Student: The surface this antibody Fv covers is a patch of loops and neighbouring helices on a two-component response regulator from Rhodobacterales.

The target sequence is: MARILIADDDPSYHQAFYAAVEVLGHEAVGVASSDKVVPALKEQRFDILFLDVLMPGGGAISTIHAVRAVDADLPIVIITGNAAVFDSPIVSEGLRMAQARVPKTAGLDDLRRVIDDLLA

The starting Fv is: VH: QVQLVQSGAEVKKPGASVKVSCKASGYTSTDIPINWVRQAPGQGLEWMGWIALPDGETNYAQKVQGRVTMTADTSTSTAYMDLRSLRSDDTAVYYCARAVVDEDDYHVFVWGQGTTVTVSS VL: DIVMTQTPLSLSVTPGQPASISCKSSQSLLLSDYMTELYWYLQKPGQPPQLLIYKVSNRASGVPDRFSGSGSGTDFTLKISRVEAEDVGIYYCMQAVQYPITFGQGTKVEIK

Co-folded model of the target and the binder:
Amino acid sequence: MARILIADDDPSYHQAFYAAVEVLGHEAVGVASSDKVVPALKEQRFDILFLDVLMPGGGAISTIHAVRAVDADLPIVIITGNAAVFDSPIVSEGLRMAQARVPKTAGLDDLRRVIDDLLA
Amino acid sequence: QVQLVQSGAEVKKPGASVKVSCKASGYTSTDIPINWVRQAPGQGLEWMGWIALPDGETNYAQKVQGRVTMTADTSTSTAYMDLRSLRSDDTAVYYCARAVVDEDDYHVFVWGQGTTVTVSS
Amino acid sequence: DIVMTQTPLSLSVTPGQPASISCKSSQSLLLSDYMTELYWYLQKPGQPPQLLIYKVSNRASGVPDRFSGSGSGTDFTLKISRVEAEDVGIYYCMQAVQYPITFGQGTKVEIK
């Protein structure tokens, strides 16, 4: 059982994500903006961070750097609803510190594989 | 603060190679690559690619792919751009630049002073 | 590649008068409903470029409020409400939607 932090501005995606990771035997806590990630990590221990890079107000890439300043080893998974973002110069440079990239359309088997690999 | 200091001006003949250095001082993060951008006389800016320290990963603009090699020396915090088979239209000021990503994820370059490369017969 | 087209390429302005520079991209710069990767730079004589405007309309730190950016999709504008002598130089738009990063041709702003 892992405790997963998900940062995404979409409440419907939060609910879908909670349901998916519960089926996989894990639990998730959500935040709605990038600036809430580091405070959440200081309040509770998490095993994996899932981070959407296309949020209102931005800050996801700077947040990856801030997370690494306080936790060198926390696995970070990038999620997005638009795969073209992975070819963006700004996003691709920031993603160098992340451990995996997953589309929001990923199924349970894909999520299980990514989570299991990061927890190994 | 990050500062980028480049090597001096070069004069080359067509067919030769040039190697420009870019030394980072102050705080440096190996997670943010060094970009190379050139500017021909009276022309605009052209992105050439980047190199990440310390792993040496590169991404080259297609227009210069095959003629450019970017390398790095982590012990001196120095990036290098080697351009081969020089042509007269490679005459330009060559800049190194490193992104600083702010809280809004916007792209602010810290730029080197530029290196003038003149290719003439 | 995304082609960035600036107009005009040169602009001569009486001090205190407004200036307007257009930048058109060959394809949309919109990555999402709230992410448009269009930037404006000023290159003063003998200097490297410096950032003026990020993500279409946001002024970088220290940039005077006489500079403003606007636009969406493929059509973008930089306005200077009152041109001052220190504003002379070459203005570039830049896209960071995809590699290669591309710039407009530049607009040279001079004082009459």

How should I read the comparisons?

Tutor: Every structure and outcome here is computed, not measured in an assay. HC and LC mark the binder's heavy and light chains, each numbered sequentially, and the parent sequence is the best design so far.

Student: In the model, does H to A at HC position 107, with Y to D at LC position 34, tighten or loosen the complex?

Tutor: It loosens the modelled complex. In the parent sequence, HC H107 in CDR-H3 rests on target I90, and LC Y34 in CDR-L1 covers target L54, M55 and P56. The variant has no reliable pose. A charge probably suits that nonpolar loop poorly, but either mutation could be responsible.

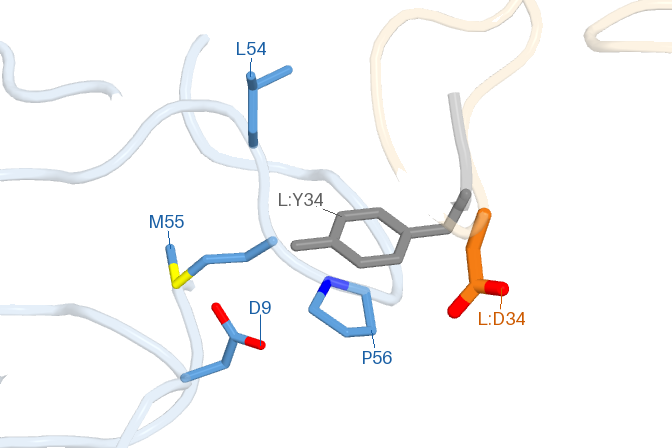
Y to D at LC position 34, laid onto the parent's pose, with the old side chain gray, the new one orange, and target D9, L54, M55 and P56 blue. These views use one predicted model apiece and draw its polar contacts as dashes; the text counts only contacts that most of the models share.

Student: Should I expect D to T at HC position 31 to leave binding intact, or change it?

Tutor: Expect a change for the worse. This CDR-H1 aspartate lies against target M97, and with threonine the binder cannot be placed confidently. The site may prefer an acid, though that contact alone doesn't explain why.

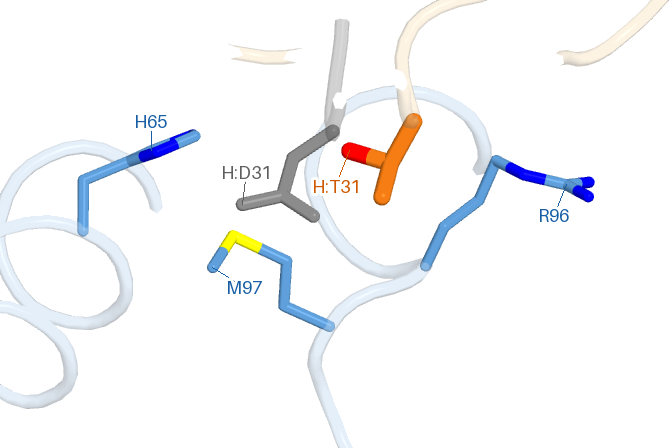
D to T at HC position 31, with target H65, R96 and M97.

Student: What is predicted for complex formation with V to Y at LC position 97?

Tutor: It is predicted to be favoured, so this becomes the parent sequence. In CDR-L3, valine grazes target D87, S88 and P89, while tyrosine only brushes S88 and P89. Such faint contacts leave the gain unexplained.

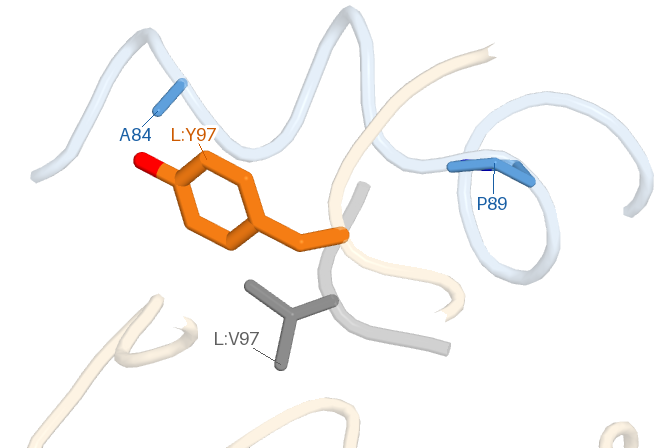
V to Y at LC position 97, with target A84 and P89.

Student: Does D to L at HC position 31 tighten or loosen the modelled complex?

Tutor: It loosens it greatly in the model. Aspartate's contact with target M97 gives way to an uncertain pose. Leucine might seem a natural partner for methionine, but both replacements do worse, suggesting that aspartate's charge or strong polarity matters.

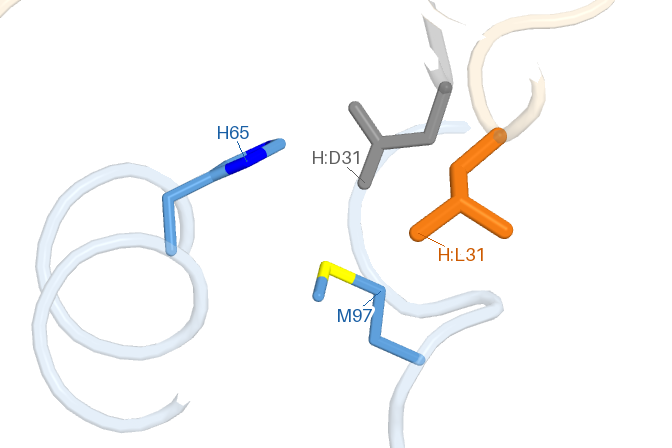
D to L at HC position 31, with target H65 and M97.

Student: Would Y to Q at LC position 97 leave binding intact, or change it?

Tutor: Predicted binding changes for the worse, so tyrosine stays. It only skims target S88 and P89, yet glutamine yields no dependable pose. The ring might support the binder's own loop, but that is conjecture.

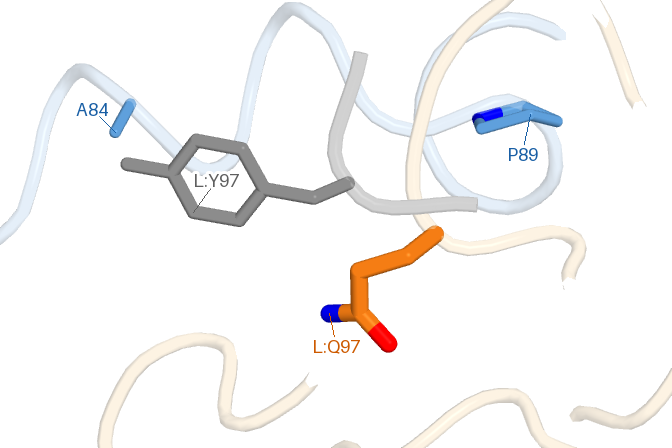
Y to Q at LC position 97, with target A84 and P89.

Student: Predict how V to Y at HC position 101 affects complex formation.

Tutor: Formation is predicted to be favoured, and the mutation is carried forward. Valine in this CDR-H3 position touches target S62. Tyrosine reaches target I61, I90 and G94, and hydrogen bonds to the backbone of the latter two. Elsewhere, HC N35 gains a hydrogen bond to target E93. Tyrosine plausibly fits because its ring covers nonpolar surface while its hydroxyl can satisfy backbone groups.

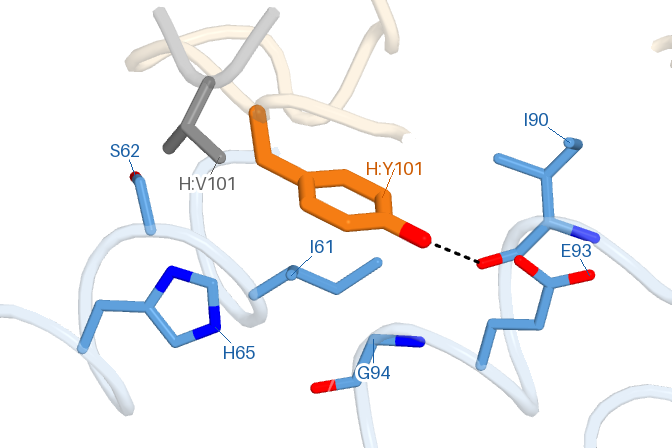
V to Y at HC position 101, with target I61, S62, I90 and G94.

Student: Is the modelled complex tighter or looser with I to V at LC position 101?

Tutor: It is predicted to be looser. Both side chains meet target P89 from CDR-L3. LC Y39 gains contact with target I90, but HC F109 loses its own, and LC Y99 loses a hydrogen bond to target E93. Removing one carbon may shift how the neighbours sit.

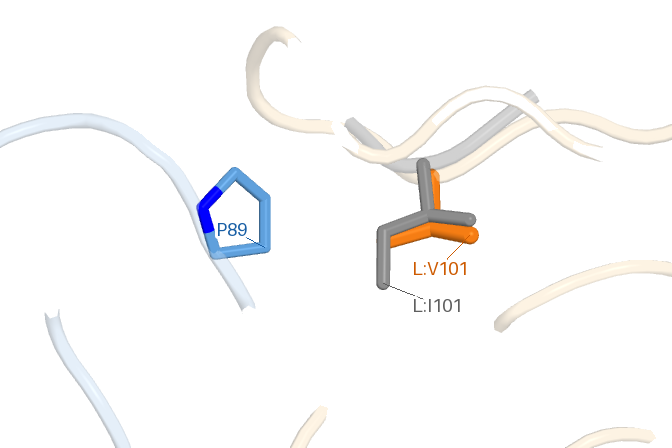
I to V at LC position 101, with target P89.

Student: Should binding stay intact or change with D to I at HC position 55, Y to H at HC position 101 and Y to M at LC position 34?

Tutor: Expect it to become much worse. In the parent sequence, HC D55 in CDR-H2 forms a salt bridge with target R96, HC Y101 grips target I61, I90 and G94, and LC Y34 covers target M55 and P56. No trustworthy pose emerges for the variant. Isoleucine cannot make a salt bridge and histidine has less reach than tyrosine, but the effects cannot be separated.

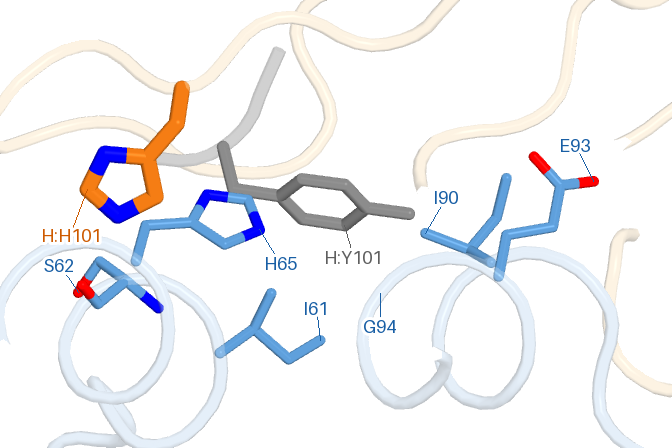
Y to H at HC position 101, laid onto the parent's pose, with target I61, I90 and G94.

Student: What is the prediction for Y to F at LC position 34?

Tutor: Complex formation is predicted to be essentially unaffected, and the parent sequence stays. Phenylalanine keeps tyrosine's contacts with target M55 and P56 and adds L54, while HC F109 slips off target I90. The hydroxyl appears dispensable against this nonpolar loop.

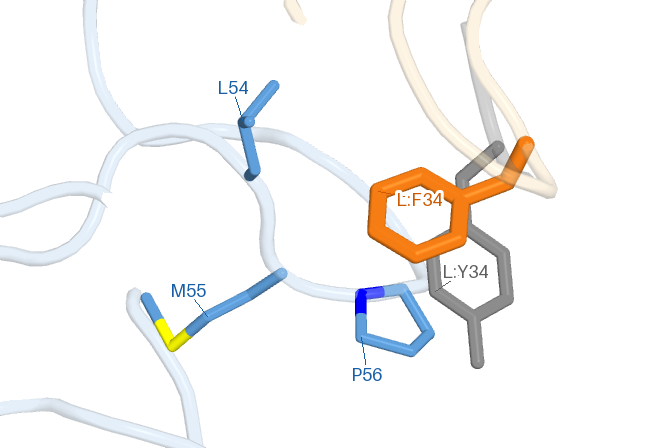
Y to F at LC position 34, with target L54, M55 and P56.

Student: Do I to K at HC position 32 and N to Y at HC position 35 tighten or loosen the complex?

Tutor: They loosen the computed complex sharply. In CDR-H1, HC I32 leans on target H65 and HC N35 hydrogen bonds to target E93; the variant's pose is unresolved. Burying a charge or crowding a small polar site could each be costly.

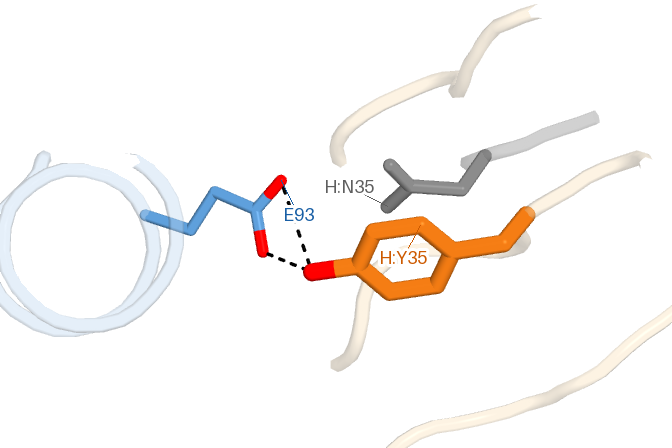
N to Y at HC position 35, with target E93.

Student: Should I expect Y to G at LC position 34 to preserve binding or change it?

Tutor: Expect a large change for the worse. Glycine has no side chain to replace the ring over target M55 and P56, and no convincing pose remains. Since phenylalanine is tolerated, nonpolar bulk probably matters, although glycine may also make the loop too flexible.

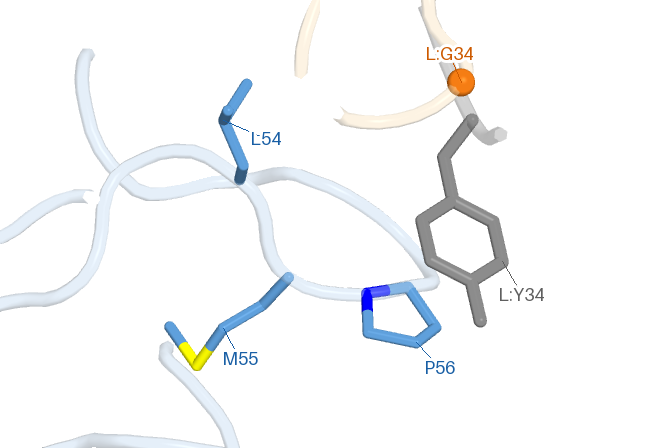
Y to G at LC position 34, laid onto the parent's pose, with target L54, M55 and P56.

Student: Predict the outcome of H to G at HC position 107, L to I at LC position 31 and Y to L at LC position 34.

Tutor: Complex formation is predicted to be favoured, and all three enter the parent sequence. LC I31 keeps the backbone hydrogen bond to target N82 and the contact with A84, trading S88 for V85. Contact fades between HC position 107 and target I90, and between LC position 34 and target M55 and P56. Elsewhere, LC Y39 settles onto target I90 as HC F109 withdraws, and LC A96 meets target P89. Repacking may outweigh the losses, but no single mutation can take the credit.

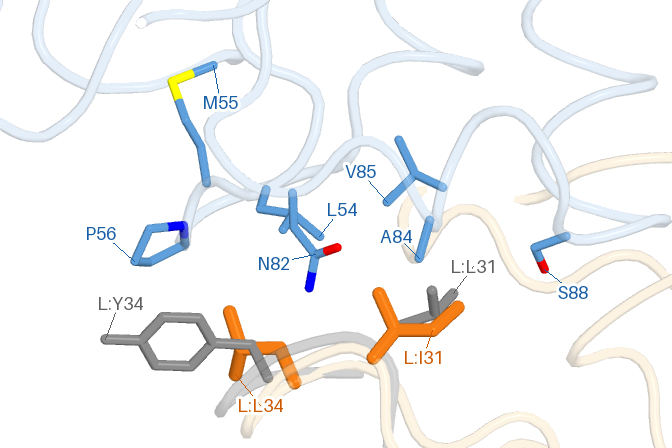
L to I at LC position 31 and Y to L at LC position 34, with target M55, P56, N82, A84 and V85.

Student: Do I to R at HC position 32, D to N at HC position 55 and F to V at HC position 109 tighten or loosen the complex?

Tutor: The modelled complex is far looser, and the binder sits differently. Originally, HC I32 grazes target E93 and G94, HC D55 pairs with target R96, and HC F109 brushes target I90 and E93. Now HC R32 forms a salt bridge with target D87 and lies against L54, hydrogen bonding to its backbone. HC N55 contacts target G57 and bonds to its backbone, and HC V109 meets target F86. These new contacts apparently cannot compensate for losing the original arrangement.

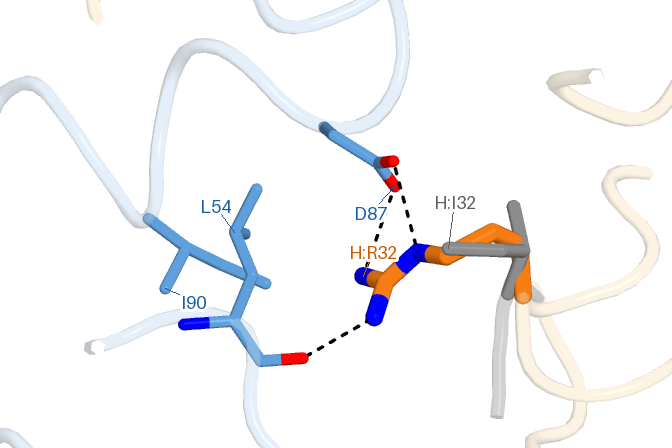
I to R at HC position 32, with the old binder laid onto the new pose beside target L54, D87 and I90.

Student: Would P to N at HC position 54, with L to Y at LC position 34, leave binding intact or change it?

Tutor: Predicted binding changes for the better, and both are kept. The CDR-H2 proline has no consistent target contact, whereas asparagine just reaches target R96. LC Y34 covers target L54, M55 and P56, a loop leucine only skims. HC D31 gains contact with target R96 and HC F109 with target I90, while LC I31 leaves target A84. The restored ring plausibly helps, though its effect is not isolated.

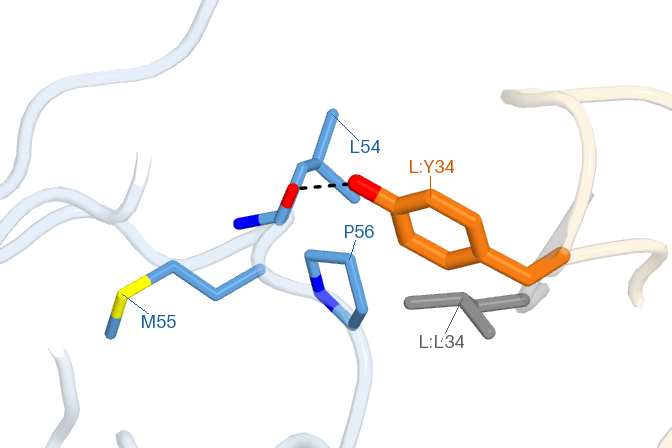
L to Y at LC position 34, with target L54, M55 and P56.

Student: Which design is best overall?

Tutor: The one carrying HC N54, Y101 and G107 with LC I31 and Y97. Its predicted binding is far better than the start's, with moderate confidence in the interface.

Its sequence is: VH: QVQLVQSGAEVKKPGASVKVSCKASGYTSTDIPINWVRQAPGQGLEWMGWIALNDGETNYAQKVQGRVTMTADTSTSTAYMDLRSLRSDDTAVYYCARAVYDEDDYGVFVWGQGTTVTVSS VL: DIVMTQTPLSLSVTPGQPASISCKSSQSLLISDYMTELYWYLQKPGQPPQLLIYKVSNRASGVPDRFSGSGSGTDFTLKISRVEAEDVGIYYCMQAYQYPITFGQGTKVEIK

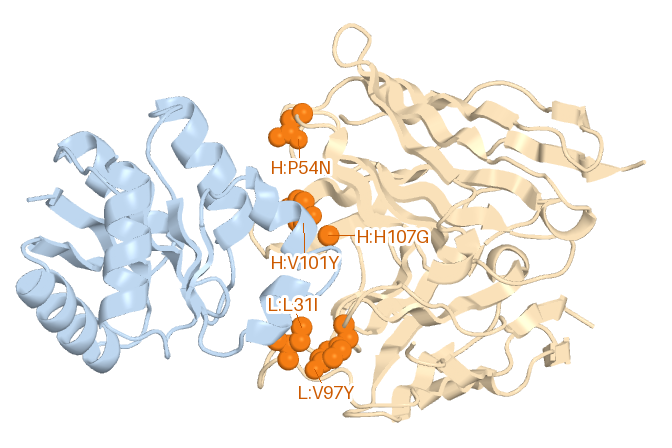
The whole final complex, with the target pale blue, the binder pale orange, and side chains that differ from the start as orange spheres.

Student: What does this target want from a binder?

Tutor: The predictions favour tyrosine at HC position 101, combining packing and backbone hydrogen bonds around target I90 and G94, and an aromatic ring at LC position 34 over target L54 to P56. They prefer isoleucine to valine at LC position 101, against target P89, and tyrosine at LC position 97 for unclear reasons.

The best model also pairs acidic HC D55 and E57 with target R96, polar HC N35 and LC Y99 with target E93, and HC D105 with the backbone of target G59 to I61, though no variant tests these individually.

The predictions argue against threonine or leucine in place of HC D31, and against glycine at LC position 34. Less certainly, because the mutations come in groups, they disfavour a positive charge at HC position 32, bulk at HC position 35 and losing the acid at HC position 55.